# Reading a nanobody interface with a DUF2007 protein

The starting design is a nanobody modelled against a bacterial DUF2007 domain-containing protein. Its second binding loop, CDR2, lies along a target helix, while CDR1 and CDR3 reach a neighbouring strand. Every structure and outcome here comes from computation rather than experiment.

Target sequence: MWVEVKKANSLAIAEMWKECFEGEGVPARIMPVSGLPIGQEIAAYTVLVPQDKEHVIKDILRKL

Starting nanobody: EVQLVESGGGLVQPGRSLTLSCAASGFTLGGRATGWYRQAPGKQRELVAAIVIRITSYADSVKGRFTISRDNAKNSIYLQMNSLRPEDTALYYCAADADLSADLYWGQGTQVTVSS

Structure prediction before any mutation:
Amino acid sequence: MWVEVKKANSLAIAEMWKECFEGEGVPARIMPVSGLPIGQEIAAYTVLVPQDKEHVIKDILRKL
Amino acid sequence: EVQLVESGGGLVQPGRSLTLSCAASGFTLGGRATGWYRQAPGKQRELVAAIVIRITSYADSVKGRFTISRDNAKNSIYLQMNSLRPEDTALYYCAADADLSADLYWGQGTQVTVSS
């Protein structure tokens, strides 16, 4: 099961989160938030990780 | 109280350099996506540079000229702007993601003007 750990207001930022999590050995997915305008410069995205890896991500974010 | 304060803007000639600073108070920048945005008159605000943990990203128009960095001990981010061009003229904003939403915390902006 995939769980949200971050929101991002652009695809570029969401991809940066995904790269960070993958660098820690955690798979990540990016999903657009439903209902946002297509082709807009600003769009909301969610970044998801497997539920069993959520604690790894939370620990990394807490230490920063 | 949450606050981001930009500084370092000014009027400079083309080809010169500036360093922008953004200090955060009321929250920590670590663990957040943070970055610099700019808005020129009559244009939409655009992302210039962002830093997430240690990953950085830049708009194509500034790659090789601008460098973003973060100093967690000072709770600050910086934008080193080299080889400035007139098209870099804009109001520059510091921003950080908010923990509980897709909203961003924003600073008031610092003006950068590149002109002869």

Numbering is sequential along each chain, and residues belong to the nanobody unless marked as the target's. Ala33, Ala50, Val52, Ile53 and Ile55 cover a hydrophobic patch formed by target Met16, Trp17 and Cys20. Gly31 and Asp97 engage target Lys6, and Leu104 rests against target Asn9.

Each candidate is compared with the parent sequence, the best design up to that point.

## The helix face and its borders

Problem: Gly31 hydrogen-bonds through its backbone to target Lys6, Arg32 grazes target Trp17, and Ile55 covers target Met16, Glu19 and Cys20. True or false: Gly31→Phe, Arg32→Met and Ile55→Lys would cost some binding.

Solution: False; predicted binding is retained, and the parent stays. The pose shifts, with Phe31 meeting target Leu64 and Lys55 largely leaving the helix. New contacts from Tyr37 to target Ser10 and Ile42 may offset the losses.

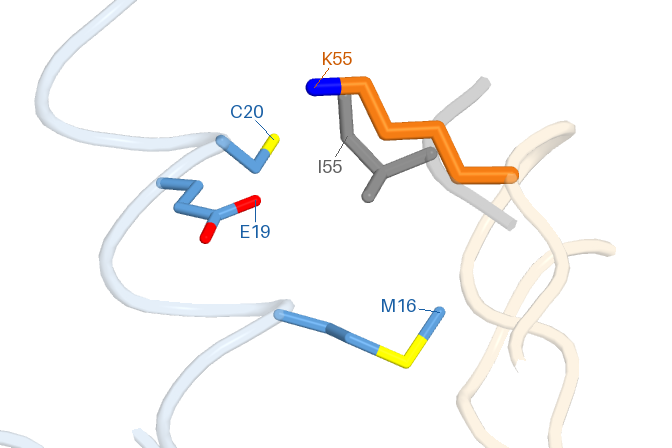
Ile55→Lys beside target Met16, Glu19 and Cys20, with the old side chain gray, the new one orange and target residues blue. Throughout, dashed lines are the polar contacts of just the one model drawn; the text goes by what most predictions agree on, which may be fewer bonds.

Problem: Val52 sits on target Met16, Trp17 and Cys20, while Ala102 and, faintly, Ser101 touch target Lys7. Is a candidate with Val52→Thr, Ser101→Gly and Ala102→Met worth synthesizing for tighter binding?

Solution: No, it is predicted to bind far worse. No reliable pose emerges, so contacts cannot explain the result, though burying threonine's hydroxyl in a hydrophobic patch could be costly.

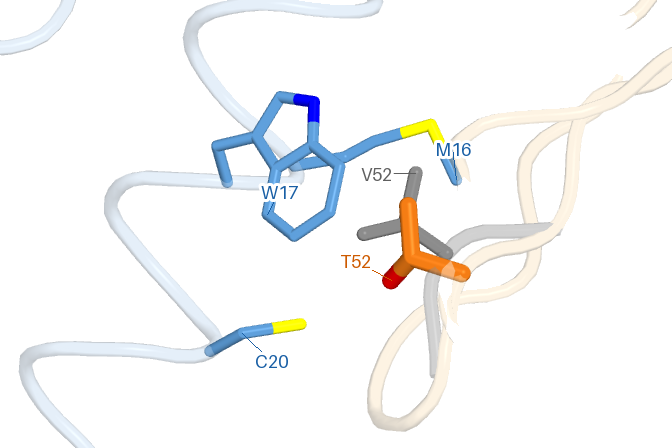
Val52→Thr, laid onto the earlier design's pose, with target Met16, Trp17 and Cys20.

Problem: Ile53 contacts target Trp17, Cys20 and Leu64, Ser57 meets target Met16, and Leu104 meets target Asn9. Do Ile53→Leu, Ser57→Arg and Leu104→Asn lower affinity?

Solution: No, computed affinity is preserved, and the parent stays. Leu53 keeps the same partners, Arg57 forms a salt bridge with target Glu19, and Asn104 hydrogen-bonds to target Asn9. Why these additions bring no gain is unclear.

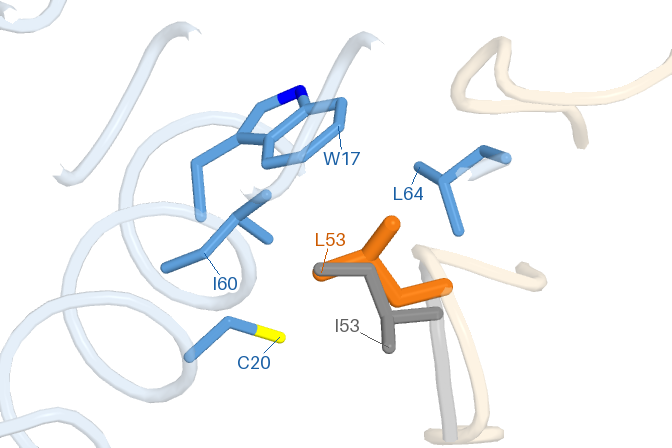
Ile53→Leu among target Trp17, Cys20, Ile60 and Leu64.

Problem: Ser57 lies against target Met16, and Ala98 has no steady partner. True or false: Ser57→Arg with Ala98→Glu would weaken binding.

Solution: False; predicted binding improves, and both substitutions enter the parent sequence. Arg57 keeps the contact with target Met16 and pairs its positive tip with target Glu19. That bridge is a plausible cause, although Glu98, still without a steady contact, could act indirectly.

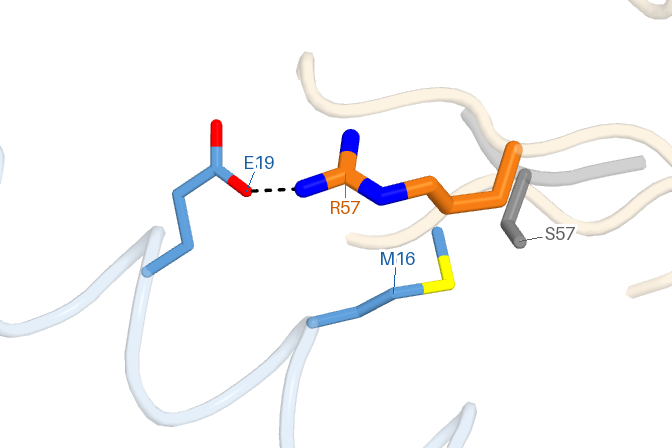
Ser57→Arg with target Met16 and Glu19.

Problem: Gly30 brushes target Leu64, while Leu100 and Ser101 skim target Lys7. Are Gly30→Ser, Leu100→Gly and Ser101→Thr worth making for tighter binding?

Solution: Probably not; modelled binding looks unchanged, so the parent stays. Ser30 rests on target Leu64 and hydrogen-bonds to its backbone, but a bond at the rim may merely replace one to water.

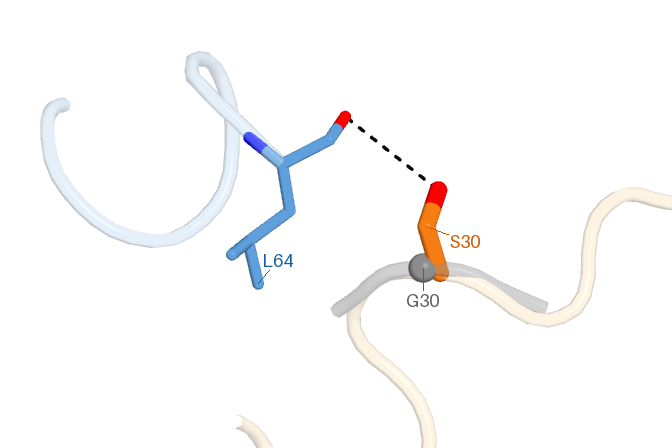
Gly30→Ser next to target Leu64.

Problem: Gly31 bonds to target Lys6, Val52 occupies the hydrophobic patch, and Thr56 grazes target Met16. Does a candidate with Gly31→Asp, Val52→Ile and Thr56→Ser lose affinity?

Solution: Yes, predicted affinity falls. The old contacts survive, and Asp31 adds one with target Leu61. Crowding by isoleucine, or a charge beside that leucine, might be responsible.

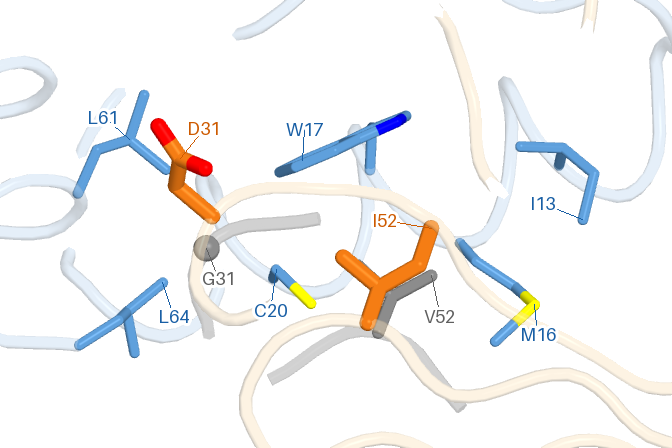
Val52→Ile and Gly31→Asp with target Met16, Trp17, Cys20 and Leu61.

Problem: Ile55 now lies on target Glu19 and Cys20, Leu100 skims target Lys7, and Leu104 meets target Asn9. True or false: Ile55→Val, Leu100→Gly and Leu104→Asn would sacrifice binding.

Solution: False; the candidate gains predicted binding, and all three substitutions carry forward. Val55 adds a contact with target Met16, while Asn104 and the Ala102 backbone both hydrogen-bond to target Asn9. A closer helix fit and better polar matching may each contribute.

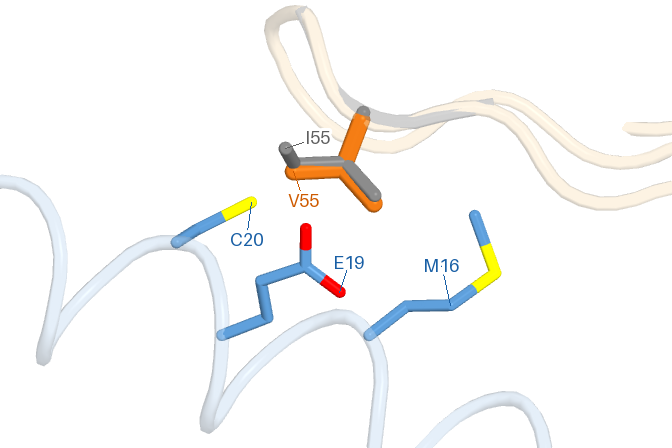
Ile55→Val against target Met16, Glu19 and Cys20.

Problem: Gly30 brushes target Leu64, Ala50 touches target Met16, and Val52 spans target Met16, Trp17 and Cys20. Do Gly30→Ala, Ala50→Val and Val52→Ala merit synthesis for a tighter binder?

Solution: No, binding is expected to worsen. Val50 additionally reaches target Ile13, but Ala52 loses target Cys20. Valine may be the best fit at position 52, although its replacements all come with other substitutions.

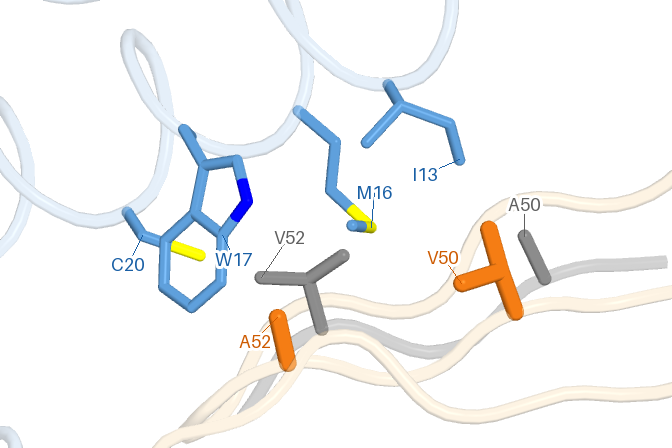
Val52→Ala and Ala50→Val with target Ile13, Met16, Trp17 and Cys20.

## The strand, its loop and the adjoining helix

Problem: Ile53 contacts target Trp17, Cys20 and Leu64, Ser101 skims target Lys7, and Asn104 bonds to target Asn9. Do Ile53→Leu, Ser101→Thr and Asn104→Leu reduce affinity?

Solution: Yes, computed affinity drops. Leu53 keeps its partners, but both hydrogen bonds to target Asn9 vanish. A likely factor is that the Leu104 side chain cannot hydrogen-bond to an amide.

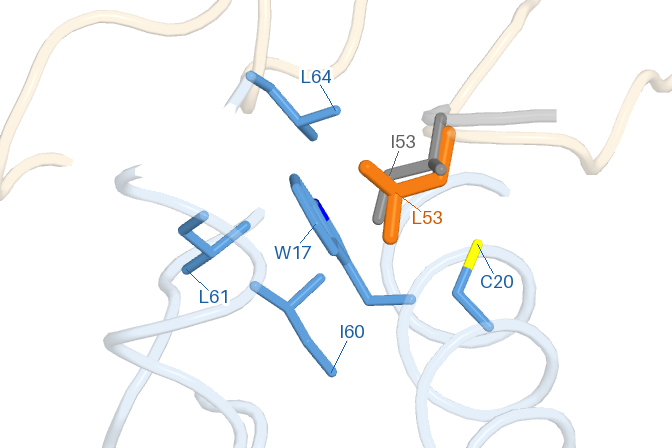
Ile53→Leu with target Trp17, Cys20, Leu61 and Leu64.

Problem: Gly31 bonds to target Lys6, Val55 lines the helix, and Ala102 nestles against target Asn9 and Ala44. True or false: Gly31→Trp, Val55→Phe and Ala102→Gln would cost binding.

Solution: True, and the predicted loss is large. Trp31 trades the bond for contact with target Leu64, Phe55 and Gln102 scarcely reach the target, and Val52 and Ile53 lose target Cys20. The added bulk probably prevents close seating.

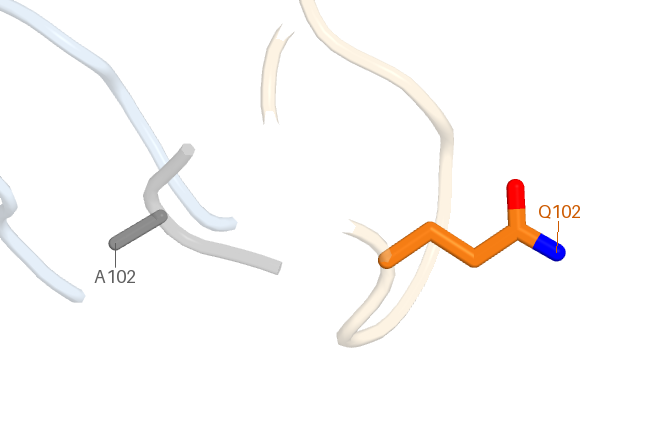
Ala102→Gln, with the old binder laid onto the new pose and no target residue close enough to draw.

Problem: Gly31 bonds to target Lys6, Arg57 bridges to target Glu19, and Asp97 now only grazes target Lys6, Lys7 and Trp17. Are Gly31→Asn, Arg57→Gly and Asp97→Ile worth synthesizing to tighten binding?

Solution: No, modelled binding is far worse. Asn31 lies on target Leu61 and Leu64, and Ile97 on target Asn9. These contacts apparently cannot replace the lost hydrogen bond and salt bridge.

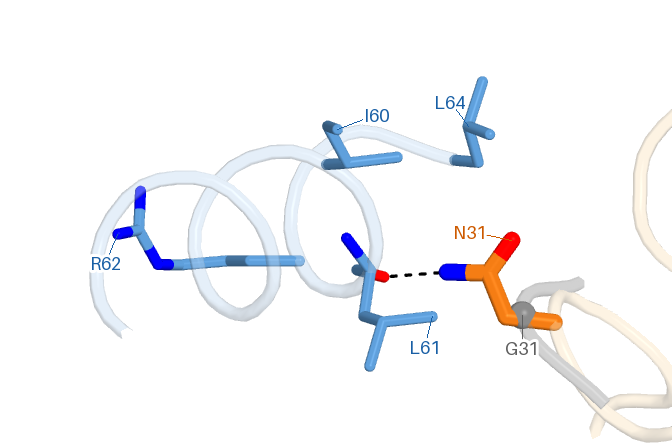
Gly31→Asn near target Ile60, Leu61, Arg62 and Leu64.

Problem: Arg57 engages target Met16 and Glu19, Ser101 skims target Lys7, and Asn104 bonds to target Asn9. Does affinity fall with Arg57→Met, Ser101→Trp and Asn104→Ser?

Solution: Yes, predicted affinity falls sharply. Trp101 leans on target Lys7, but uncharged Met57 keeps only target Met16, and the shorter Ser104 hardly reaches target Asn9. Again, extra packing seems a poor trade for two polar links.

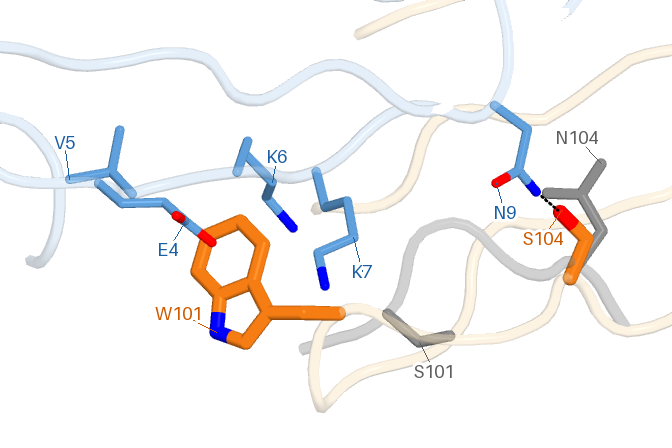
Ser101→Trp and Asn104→Ser along target Glu4, Lys6, Lys7 and Asn9.

Problem: Gly30 brushes target Leu64, Ile53 contacts target Trp17, Cys20 and Leu64, and Thr56 grazes target Met16. True or false: Gly30→Glu, Ile53→Arg and Thr56→Leu would weaken binding.

Solution: True, computed binding weakens. Arg53 touches target Cys20 and Ile60 but gives up target Trp17 and Leu64, and Gly31 loses its bond. A charged side chain probably suits this hydrophobic site poorly.

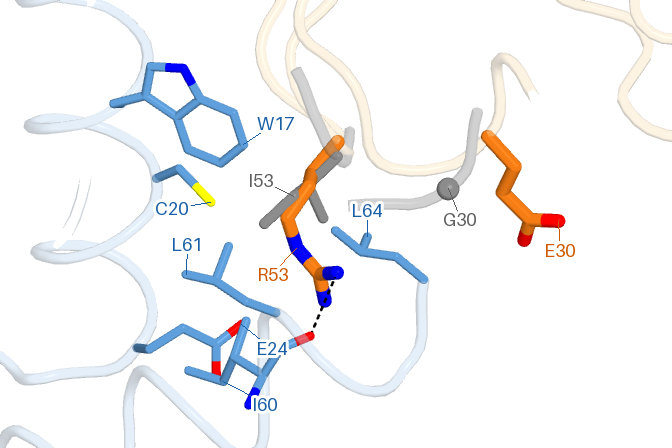
Ile53→Arg and Gly30→Glu with target Trp17, Cys20, Ile60 and Leu64.

Problem: Ala33 rests on target Trp17, Asp97 grazes target Lys6, Lys7 and Trp17, and Ser101 skims target Lys7. Is combining Ala33→Leu, Asp97→Trp and Ser101→Glu worthwhile for tighter binding?

Solution: No, it is expected to bind far worse. Leu33 and Trp97 both reach target Ile13, and Asp99 pairs with target Lys6, yet Gly31 and Ala102 lose their backbone hydrogen bonds. The larger side chains may prop the loops out of position.

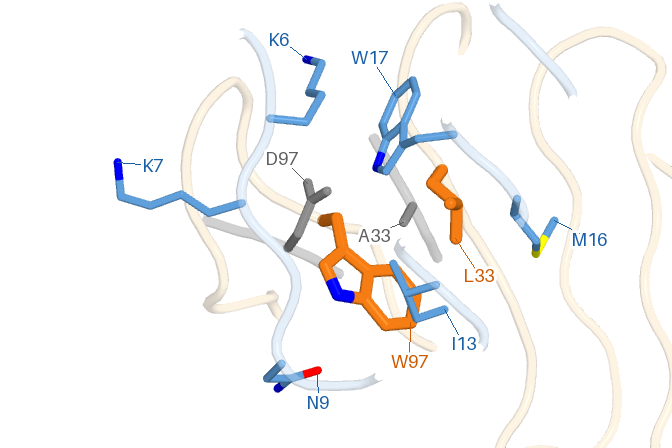
Ala33→Leu and Asp97→Trp with target Lys6, Ile13, Met16 and Trp17.

Problem: Gly30, Arg32 and Ile51 lightly touch target Leu64, Trp17 and Met16, respectively. Does a candidate with Gly30→Glu, Arg32→Gln and Ile51→Asn lose affinity?

Solution: Yes, much of its predicted affinity. Glu30 and Gln32 have no steady partners, Asn51 remains peripheral, and Gly31 loses target Lys6. The replaced residues may matter by supporting loop shape.

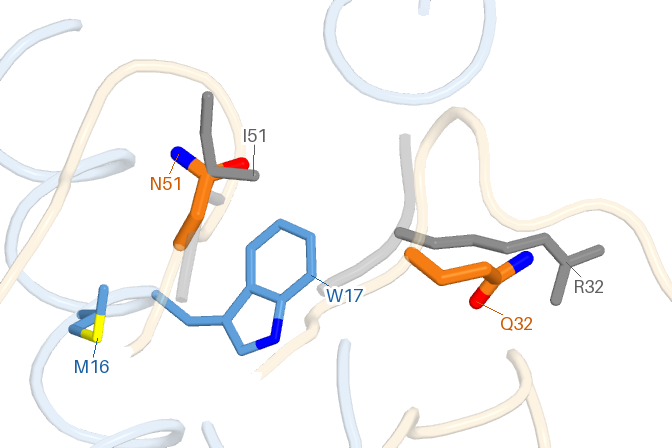
Ile51→Asn and Arg32→Gln near target Met16 and Trp17.

Problem: Arg32 grazes target Trp17, and Asn104 bonds to target Asn9. True or false: Arg32→Trp with Asn104→His would cost binding.

Solution: True, modelled binding drops steeply. Trp32 finds no steady partner, His104 touches target Asn9 without a hydrogen bond, and Gly31 and Ala102 lose their backbone bonds. Despite new contacts elsewhere, both loops may be seated less well.

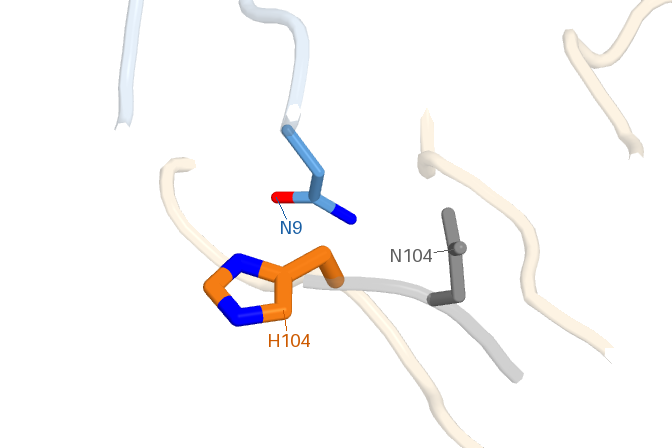
Asn104→His beside target Asn9.

## The target's C-terminus and the interface rim

Problem: Gly30 brushes target Leu64, Thr34 has no steady partner, and Ile53 contacts target Trp17, Cys20 and Leu64. Are Gly30→Ser, Thr34→Leu and Ile53→Leu worth making for tighter binding?

Solution: Yes, likely; predicted binding improves, and all three join the parent sequence. Leu53 adds target Leu61, Gly31 and Arg54 engage target Leu64, and Asp97 regains its salt bridge to target Lys6. Earlier candidates containing Ser30 or Leu53 show no gain, so an indirect effect of Leu34, or the combination, may matter.

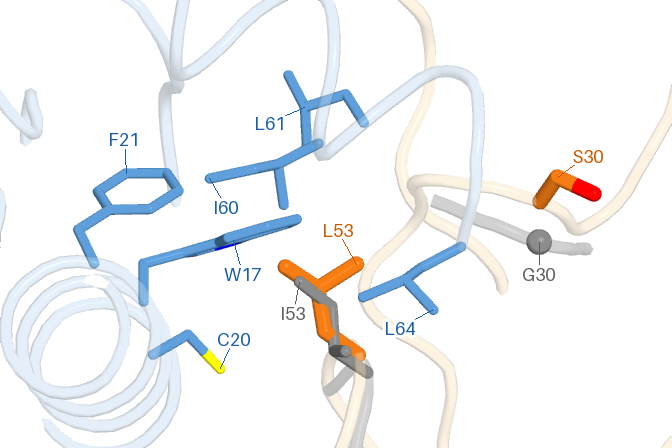
Ile53→Leu and Gly30→Ser with target Trp17, Cys20, Leu61 and Leu64.

Problem: Arg57 engages target Met16 and Glu19, while Gly100 and Ser101 skim target Lys7. Do Arg57→Asn, Gly100→Asp and Ser101→Thr lower affinity?

Solution: Yes, computed affinity declines. Asn57 keeps target Met16 but cannot form the salt bridge, a likely part of the cost. Leu53 also loses target Leu61, and Arg54 loses target Leu64.

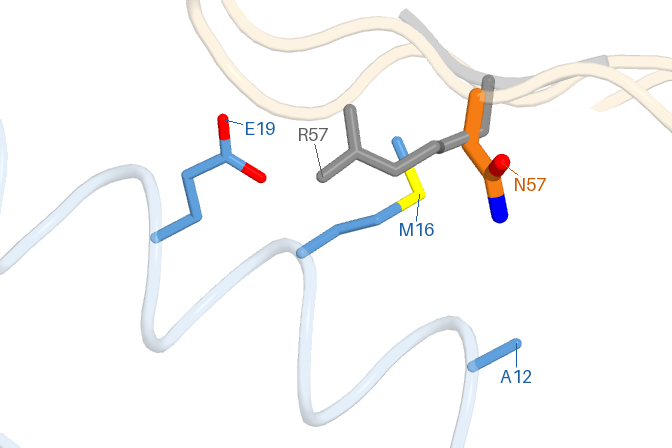
Arg57→Asn with target Ala12, Met16 and Glu19.

Problem: Ser30 brushes target Leu61 and Leu64, while Gly100 and Ser101 skim target Lys7. True or false: Ser30→Gly, Gly100→Leu and Ser101→Thr would sacrifice binding.

Solution: True, predicted binding is far weaker. The substituted positions still make only faint contact, but Gly31, Leu53 and Arg54 each lose an interaction with the target's C-terminal end. Altered loop shape is a possible cause.

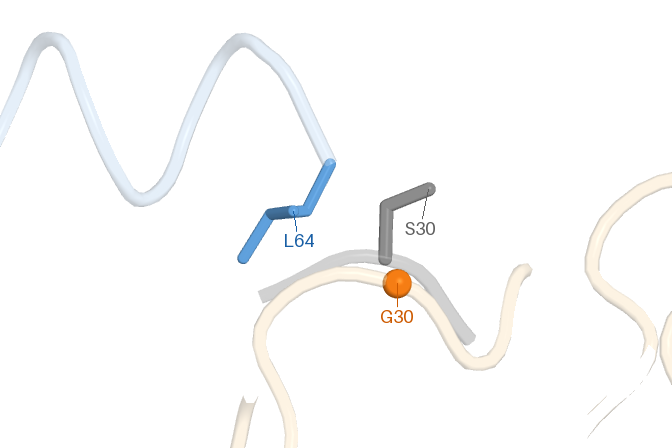
Ser30→Gly beside target Leu64.

## What this target wants from a binder

The best design carries Gly30→Ser, Thr34→Leu, Ile53→Leu, Ile55→Val, Ser57→Arg, Ala98→Glu, Leu100→Gly and Leu104→Asn. It is predicted to bind far better than the start, with a confidently modelled interface.

Final nanobody: EVQLVESGGGLVQPGRSLTLSCAASGFTLSGRALGWYRQAPGKQRELVAAIVLRVTRYADSVKGRFTISRDNAKNSIYLQMNSLRPEDTALYYCAADEDGSADNYWGQGTQVTVSS

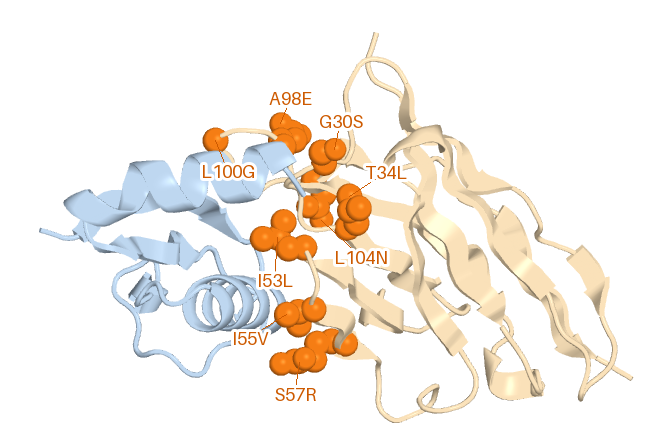
The whole final complex, with the target pale blue, the binder pale orange and side chains that differ from the start as orange spheres.

The predictions favor compact hydrophobic residues over target Met16, Trp17 and Cys20: Ala33, Ala50, Val52 and Val55, with Leu53 extending to target Leu61 and Leu64.

Around that core, they favor matched polar partners. Arg57 pairs with target Glu19 and Asp97 with target Lys6, while the Gly31 backbone bonds to target Lys6 and Leu64. Arg54 and framework Arg70 also hold target Leu64, and little Ala102 fits against target Asn9 and Ala44. Asparagine looks preferable at position 104, although its hydrogen bond is not among the final model's main contacts.

Because substitutions come in groups, the cautions are inferences. The predictions discourage polarity or a size change at position 52, charge at 53, removal of Arg57, and bulk at 33, 97 or 102. They also favor keeping Ser30, Arg32, Ile51 and Gly100, which hardly touch the target but may position the residues that do.